Engineer: What is the target?

Analyst: It is a blue (type 1) copper domain-containing protein from a Gemmatimonadota bacterium, possibly just one domain of it.

Engineer: The target sequence is MRARLMIVPLAAAILACGGSSDSTAPGTGSTGGTGGTGGTTPVATTSVEMLNTSFTPRAIRVAPGATVTWTNSDGIAHNVTFAAAANVPASANFAAGSVALQMPAAAGTYAYSCTLHPGMSGTVTVQ

The starting 63-residue minibinder is GRIVRVRYRFPKTPENRRRLRAVAEGRDLAFLEEMAKANPQWELVEARVDGDTLILVFAERRR

Modelled complex:
């Protein structure tokens, strides 16, 4: 099924609240699952779960331009929002299901967060 | 400009199927407007529904 909608240009001000979040927090290994994230080494995966107001794995590693899927298992609204310099569109808020976003082609480590929950953050390393 | 796609997959429920149909038929624009508002560096140029998936196509705006 294919449907096309009229696209309305929308200008919006983004308040870049530069939170001084220290990403070296001891949040590694905070999963309750059997396959929990290990230490500081990024996990090679394109799948991230949003559960318990956390991203699991918190740090992932992907190929340039890879598509990463975030699945919301919390039943409350979350989003995936990268810093503007990453040039990755932010997801809208969603309470269930999943969103897939394409990562940059440029190598680097790209931080993201859910803007609804301070401290709910993760990273994607492109290499 | 660069073109990127954002894809949402919704659980298969009657409510979500109804919502996706409304989006596909242009009767519910709220989600698309929220996406556009969240992404001022990007222009939403297409929205497409494929089964339980909503596909949004963005073009990068020049600064």
């Amino acid at each position: 099924m294919r449907a096309r909608l009229m696209i309305v240009p929308l200008a919006a001000a983004i308040l870049a609240c530069g939170g001084s979040s220290d990403s070296t927090a001891p949040g590694t290994g905070s999963t309750g699952g059997t396959g929990g994230t290990g230490g500081t080494t990024p996990v090679a995966t394109t799948s991230v779960e949003m559960l318990n107001t956390s991203f699991t794995p918190r740090a992932i590693r992907v190929a340039p331009g890879a598509t990463v899927t975030w699945t919301n298992s919390d039943g409350i609204a979350h989003n995936v929002t990268f810093a503007a310099a990453a040039n990755v569109p932010a997801s809208a808020n969603f309470a269930a299901g999943s969103v897939a976003l394409q990562m940059p082609a440029a190598a680097g480590t790209y931080a993201y967060s859910c803007t609804l929950h301070p401290g709910m953050s993760g990273t994607v390393t492109v290499q | 400009g660069r073109i990127v796609r954002v894809r949402y997959r919704f659980p298969k429920t009657p409510e979500n199927r109804r919502r996706l149909r409304a989006v596909a038929e242009g009767r519910d624009l709220a989600f698309l407007e929220e996406m556009a508002k969240a992404n001022p560096q990007w222009e939403l140029v297409e929205a497409r529904v494929d089964g339980d998936t909503l596909i949004l196509v963005f073009a990068e705006r020049r600064r």

Where does it sit?

Analyst: Along the target's loop from Asn87 to Gly97 and the strand from Ser98 to Leu101. The binder's first strand pairs with that strand, while its second helix and sheet cover the loop. All structures here are models, and every effect on binding comes from calculation rather than experiment.

Engineer: What does E60P do?

Analyst: Glu60, in the binder's third strand, hydrogen-bonds to target Asn87. With proline, predicted affinity is higher, and this variant becomes the template, the design that new substitutions are made on and compared with. Pro60 has no lasting target contact and the pose shifts, so the contacts don't explain the gain, but that hydrogen bond appears dispensable.

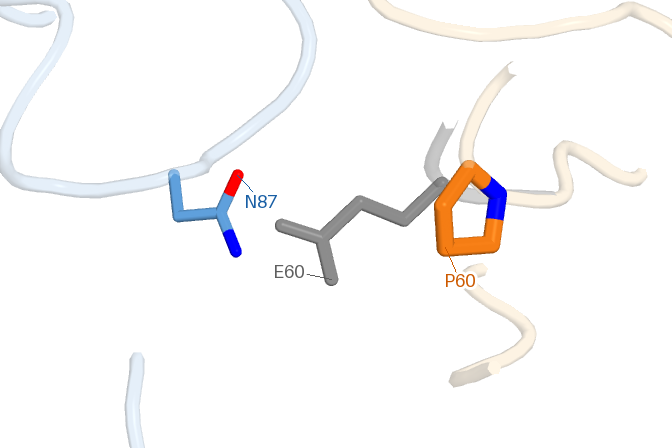
E60P beside target Asn87, with the old side chain gray, the new one orange and target residues blue. These views use one predicted model apiece and draw its polar contacts as dashes; the text counts only contacts that most of the models share.

Engineer: And V45I+E46R, in the second strand?

Analyst: Binder Val45 has no regular target contact, and Glu46 grazes target Leu5. Predicted affinity is lower, so the template stays. Neither new residue engages the target, and the binder moves. The charge reversal could matter, but the two substitutions can't be separated.

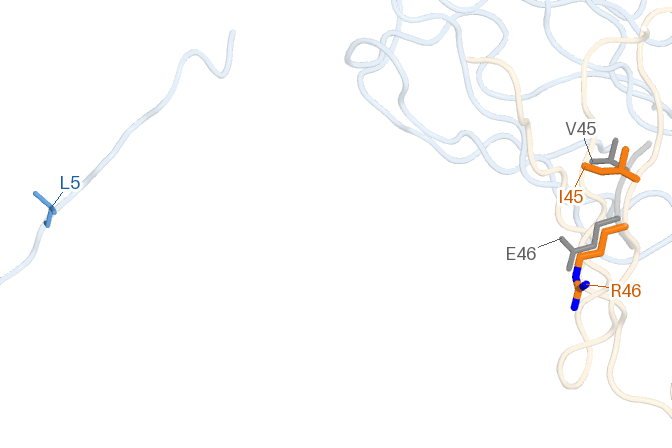
V45I+E46R with target Leu5.

Engineer: What about E34Q?

Analyst: Glu34, on the binder's second helix, rests against target Ala92 and hydrogen-bonds to both the backbone and side chain of Asn93. Predicted affinity is about the same, and the template is kept. In a shifted pose, glutamine retains the Ala92 contact and the backbone bond but loses the other. The negative charge seems unnecessary.

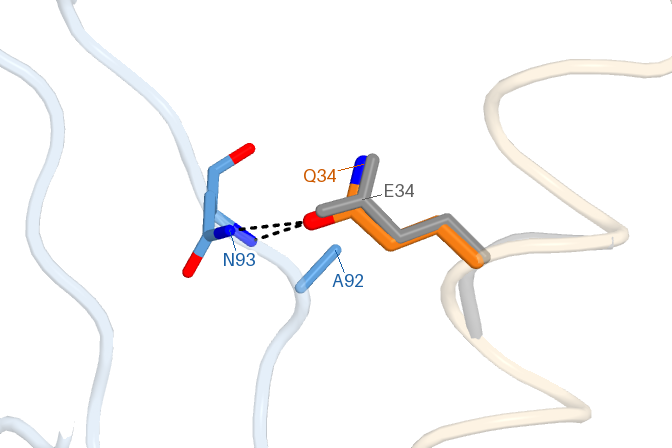
E34Q with target Ala92 and Asn93, the old binder laid onto the new pose.

Engineer: F10Y adds a hydroxyl. How does it fare?

Analyst: Phe10, in the loop after the binder's first strand, only brushes target Ala96 and Gly97. The variant has far lower predicted affinity and is dropped. Tyr10 just reaches Gly97, and the pose changes. Such faint contacts hardly explain the loss; perhaps the phenyl ring supports the binder's own structure, where a polar group fits poorly.

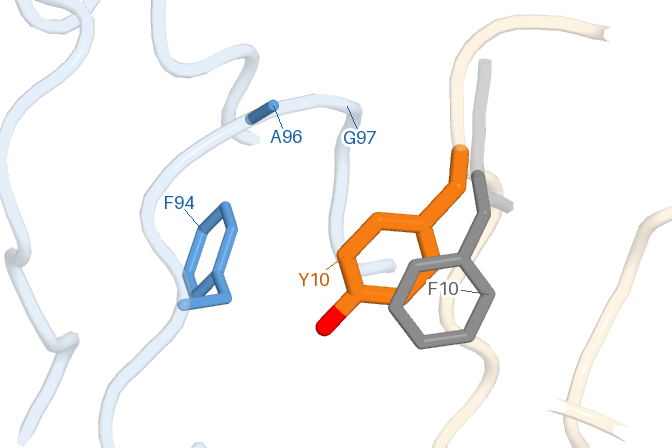
F10Y with target Phe94, Ala96 and Gly97.

Engineer: What happens with E34Q+E46I+R61E?

Analyst: Binder Glu34 holds target Ala92 and Asn93, while Glu46 and the loop residue Arg61 skim target Leu5 and Leu10, respectively. Predicted affinity is far lower, and the template stands. The variant can't be placed reliably, so there are no new contacts to interpret. E34Q alone is neutral, which casts suspicion on the other substitutions or the combination.

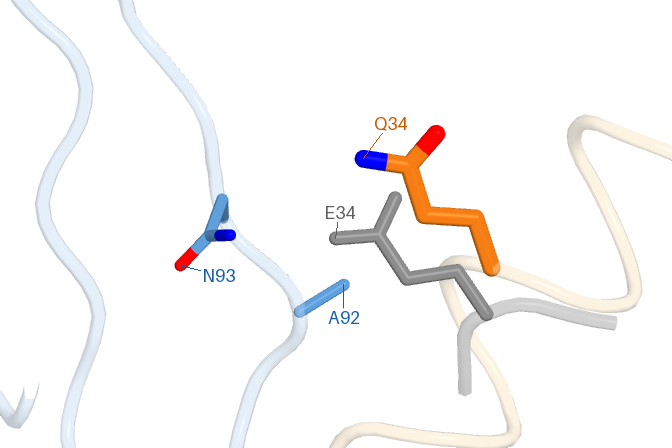
E34Q with target Ala92 and Asn93, the variant laid onto the earlier design's pose.

Engineer: And R7I+E34Q?

Analyst: Binder Arg7 pairs with target Ala100 backbone to backbone, and Glu34 has the same partners as before. Here predicted affinity is higher, making this the template. The pose adjusts, Ile7 keeps the pairing, and Gln34 lies against Ala92 and Asn93, bonding to the latter's backbone and side chain. Since E34Q alone changes little, R7I seems to make the difference, at least alongside glutamine. Removing a long, charged side chain may help the strand settle.

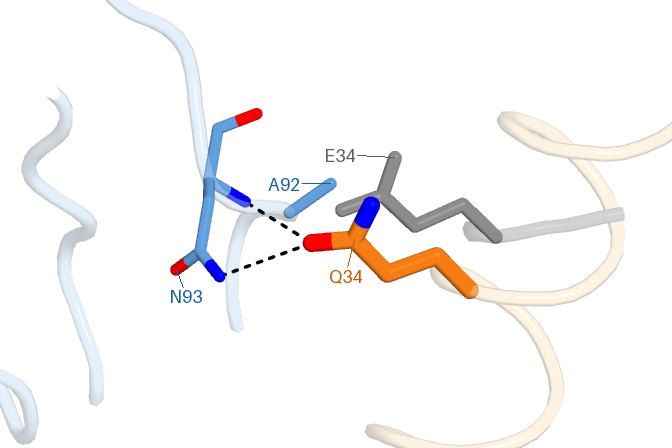
E34Q with target Ala92 and Asn93.

Engineer: How about M35A+V45L+A47Y?

Analyst: Met35, on the binder's second helix, presses against target Ser91 and Ala92; Val45 and Ala47 make no persistent target contact. Predicted affinity is higher, and all three substitutions enter the template. Ala35 merely grazes Ala92 and Leu45 stays clear, but Tyr47 meets target Ile7, near the N terminus. As the pose shifts, binder Phe58 regains contact with target Pro89, and binder Tyr8 leaves target Phe94. The added hydrophobic contact or the extra room beside the loop could help, though neither is tested alone.

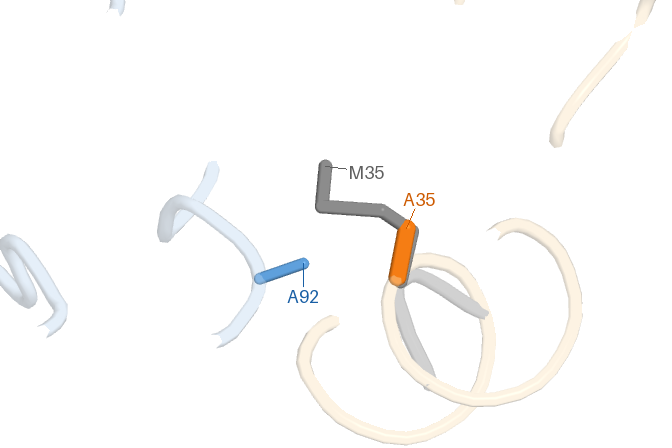
M35A with target Ala92, the old binder laid onto the new pose.

Engineer: What does F10K do?

Analyst: Binder Phe10 still has only light contact with target Ala96 and Gly97. Lysine gives far lower predicted affinity and isn't kept. It brushes the same residues, but the binder moves: its Tyr8 returns to target Phe94, and its Gln34 loses the bond to the Asn93 side chain. As with tyrosine, a more polar residue may disturb the structure that presents the first strand.

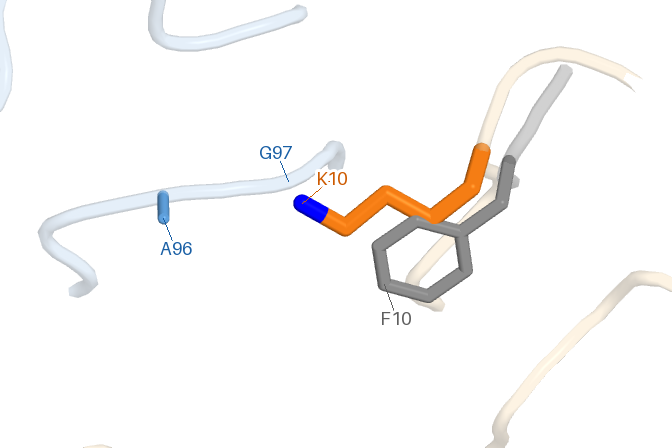
F10K with target Ala96 and Gly97, the old binder laid onto the new pose.

Engineer: And Q34I?

Analyst: Binder Gln34 contacts target Ala92 and hydrogen-bonds to Asn93. Predicted affinity is lower with isoleucine, so glutamine stays. Ile34 scarcely reaches Ala92 in the altered pose. Its shorter, nonpolar side chain can't hydrogen-bond to Asn93, which probably accounts for the loss.

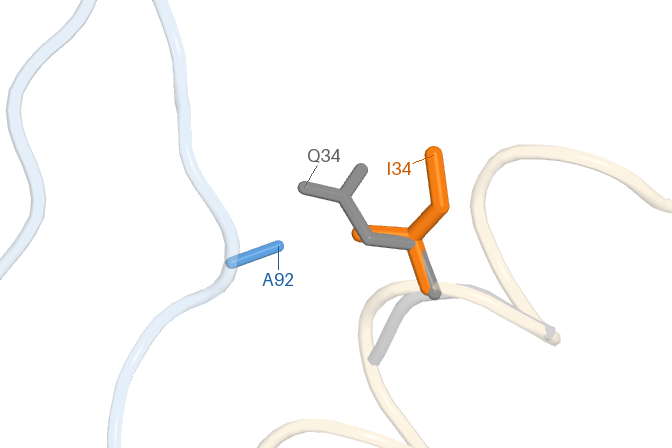
Q34I with target Ala92, the old binder laid onto the new pose.

Engineer: What about I7H?

Analyst: Binder Ile7 pairs with target Ala100 through its backbone. Predicted affinity hardly changes, and isoleucine remains. His7 makes the same bond, and binder Tyr8 adds contact with target Ala92. So the earlier gain probably owes more to losing arginine than to anything specific about isoleucine.

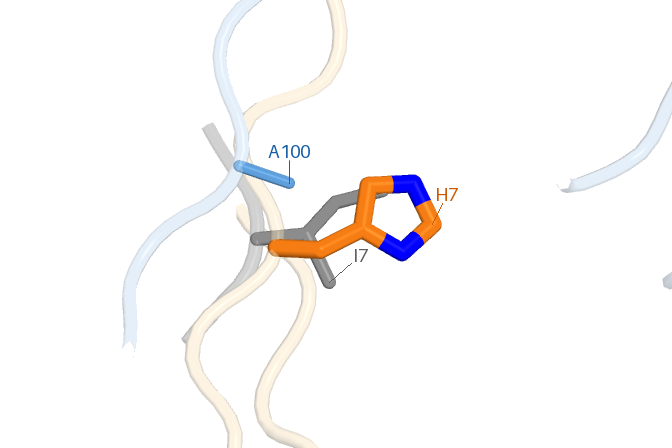
I7H with target Ala100.

Engineer: How does V4M+N39S+F58W fare?

Analyst: Binder Val4, Asn39 and Phe58 surround target Pro89, and Asn39 also touches Ala90 and bonds to its backbone. Predicted affinity is similar, leaving the template in place. Met4 and Trp58 still meet Pro89, and Met4 reaches target Gln102. Ser39 keeps only the hydrogen bond. With the pose shifted, binder Tyr8 and Trp42 pick up target Ala92 and Val88, respectively. Gains and losses may cancel.

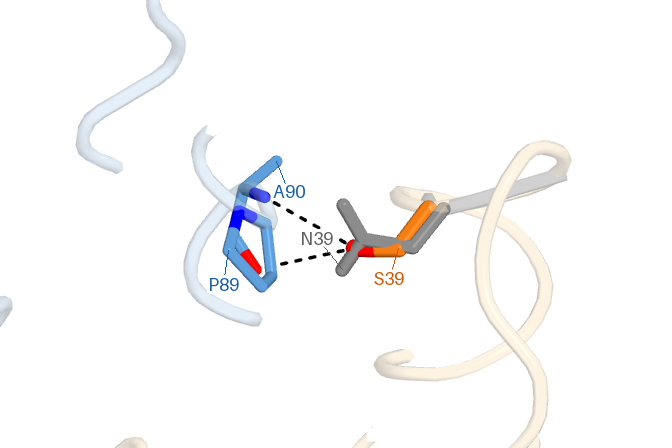
N39S with target Pro89 and Ala90, the old binder laid onto the new pose.

Engineer: And R9H+R48L?

Analyst: Binder Arg9 pairs with the backbone of target Ser98, while Arg48 has no regular target contact. There is no clear change in predicted affinity, so neither substitution is adopted. His9 preserves the pairing despite a change of pose, and Leu48 stays off the target. A bond made by the main chain plausibly tolerates different side chains.

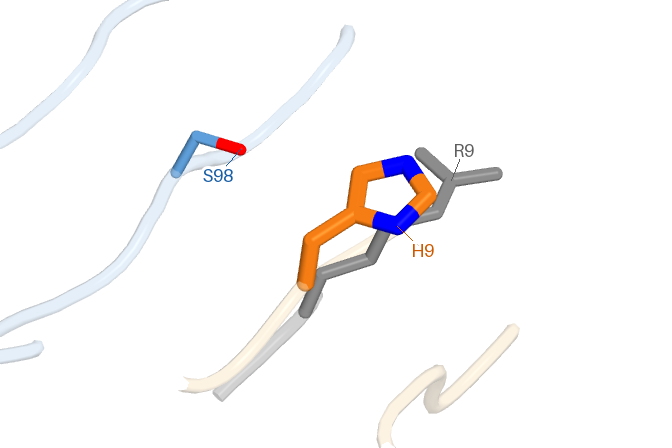
R9H with target Ser98.

Engineer: What comes of Q34E+N39Q?

Analyst: Binder Gln34 holds target Ala92 and Asn93, and Asn39 holds Pro89 and Ala90. This pair has lower predicted affinity and is set aside. Gln39 keeps Pro89 and the bond to the Ala90 backbone but otherwise loses Ala90, and Glu34 disengages as the binder moves. Glutamate does reach Asn93 in earlier templates, so the longer residue 39 or the intervening substitutions may contribute.

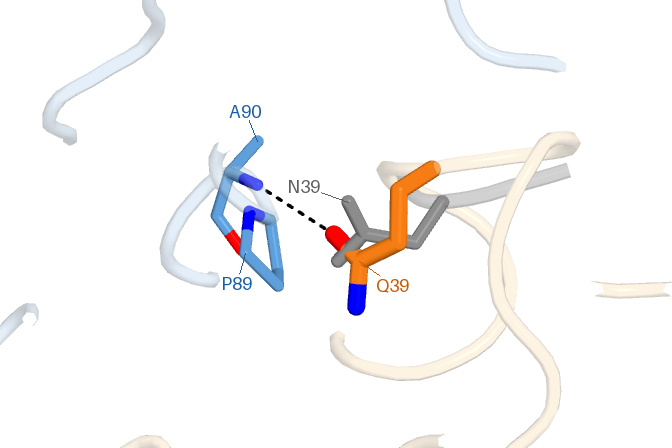
N39Q with target Pro89 and Ala90.

Engineer: What about E43T?

Analyst: Glu43, in the binder's second strand, makes no lasting target contact. Predicted affinity stays about level, and so the template is retained. Thr43 is likewise uninvolved, although the pose shifts and binder Tyr47 gains target Ala3. The position probably lies outside the interface.

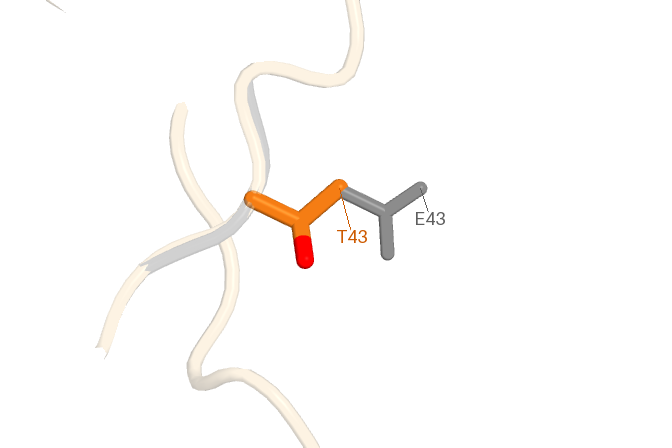
E43T, the old binder laid onto the new pose, with no target residue close enough to draw.

Engineer: And R2L+R9F+E46S?

Analyst: Binder Arg2 bonds to the backbone of target Asn87, Arg9 pairs with Ser98, and Glu46 now has no consistent partner. Predicted affinity is essentially unchanged, and the variant isn't kept. Leu2 loses its contact, Phe9 keeps the pairing and leans on Ser98, and Ser46 brushes target Val8. In the shifted pose, binder Tyr8 gains target Ala92. Either the lost bond matters little or the new contacts offset it.

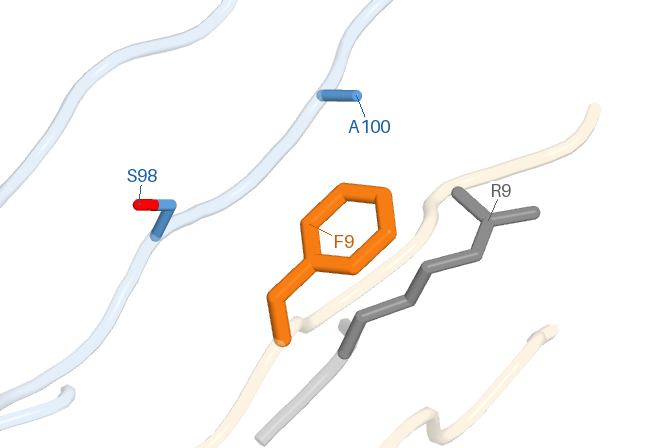
R9F with target Ser98 and Ala100.

Engineer: What does L44F+L45K do?

Analyst: Neither of these leucines in the binder's second strand engages the target. Predicted affinity is comparable, so both remain. The phenylalanine and lysine don't engage it either, and the pose holds, which likely explains the tolerance.

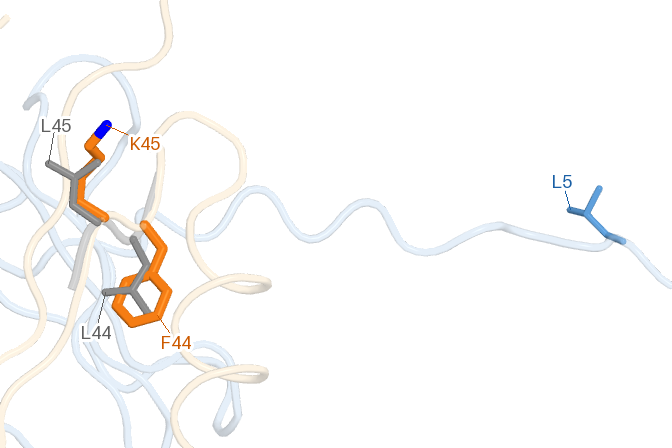
L44F+L45K with target Leu5.

Engineer: How about R9N+A38L+Y47I?

Analyst: Binder Arg9 pairs with target Ser98, Ala38 skims Ala90 and Ser91, and Tyr47 lies against target Ile7. The result is lower predicted affinity, so the template holds. Asn9 keeps the pairing, Leu38 lightly touches Ala90 through Ala92, and Ile47 only grazes target Ala3 and Arg4 as the pose moves. Losing the aromatic contact or crowding the loop could be responsible, but no substitution is isolated.

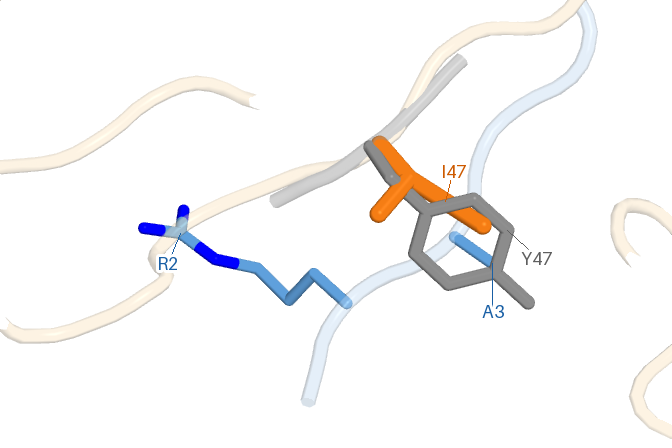
Y47I with target Arg2 and Ala3, the old binder laid onto the new pose.

Engineer: Which design is best overall?

Analyst: The one carrying R7I+E34Q+M35A+V45L+A47Y+E60P. Its predicted affinity is far higher than the starting design's, and its interface is modelled with confidence.

Its sequence is GRIVRVIYRFPKTPENRRRLRAVAEGRDLAFLEQAAKANPQWELLEYRVDGDTLILVFAPRRR

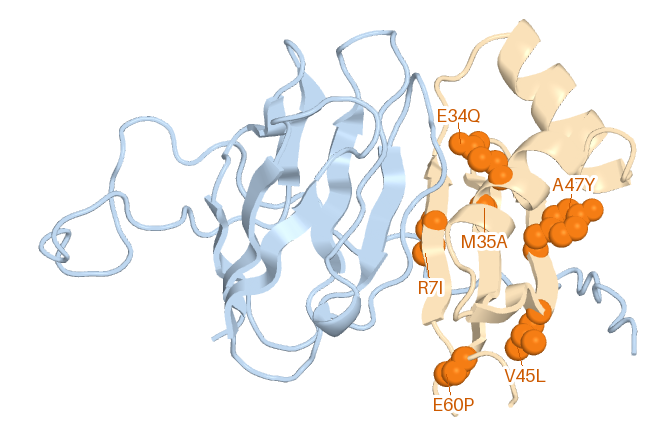
The whole final complex, target pale blue and binder pale orange, with side chains that differ from the start as orange spheres.

Engineer: So what does this target want from a binder?

Analyst: The predictions favor a strand that pairs with target Ala100 and Ser98 through binder positions 7 and 9. Isoleucine or histidine suits position 7, while position 9 appears permissive. Target Pro89 is enclosed by hydrophobic binder residues Val4, Val6, Trp42 and Phe58, with Asn39 bonding to the Ala90 backbone. Binder Tyr8 covers target Ser91 and Val99 and bonds to the Ala92 backbone, Phe31 meets Ala92, and Pro11 covers Ala96 and Gly97. Several of these are never varied, so their roles rest on modelled contacts alone.

The predictions also favor phenylalanine at binder position 10, a hydrogen-bonding side chain such as glutamine at 34 for target Asn93, and proline at 60. Alanine at 35 and tyrosine at 47, facing target Ile7, are supported only as part of a group. They disfavor tyrosine or lysine at 10 and isoleucine at 34, and suggest caution with the combinations V45I+E46R, E34Q+E46I+R61E, Q34E+N39Q and R9N+A38L+Y47I.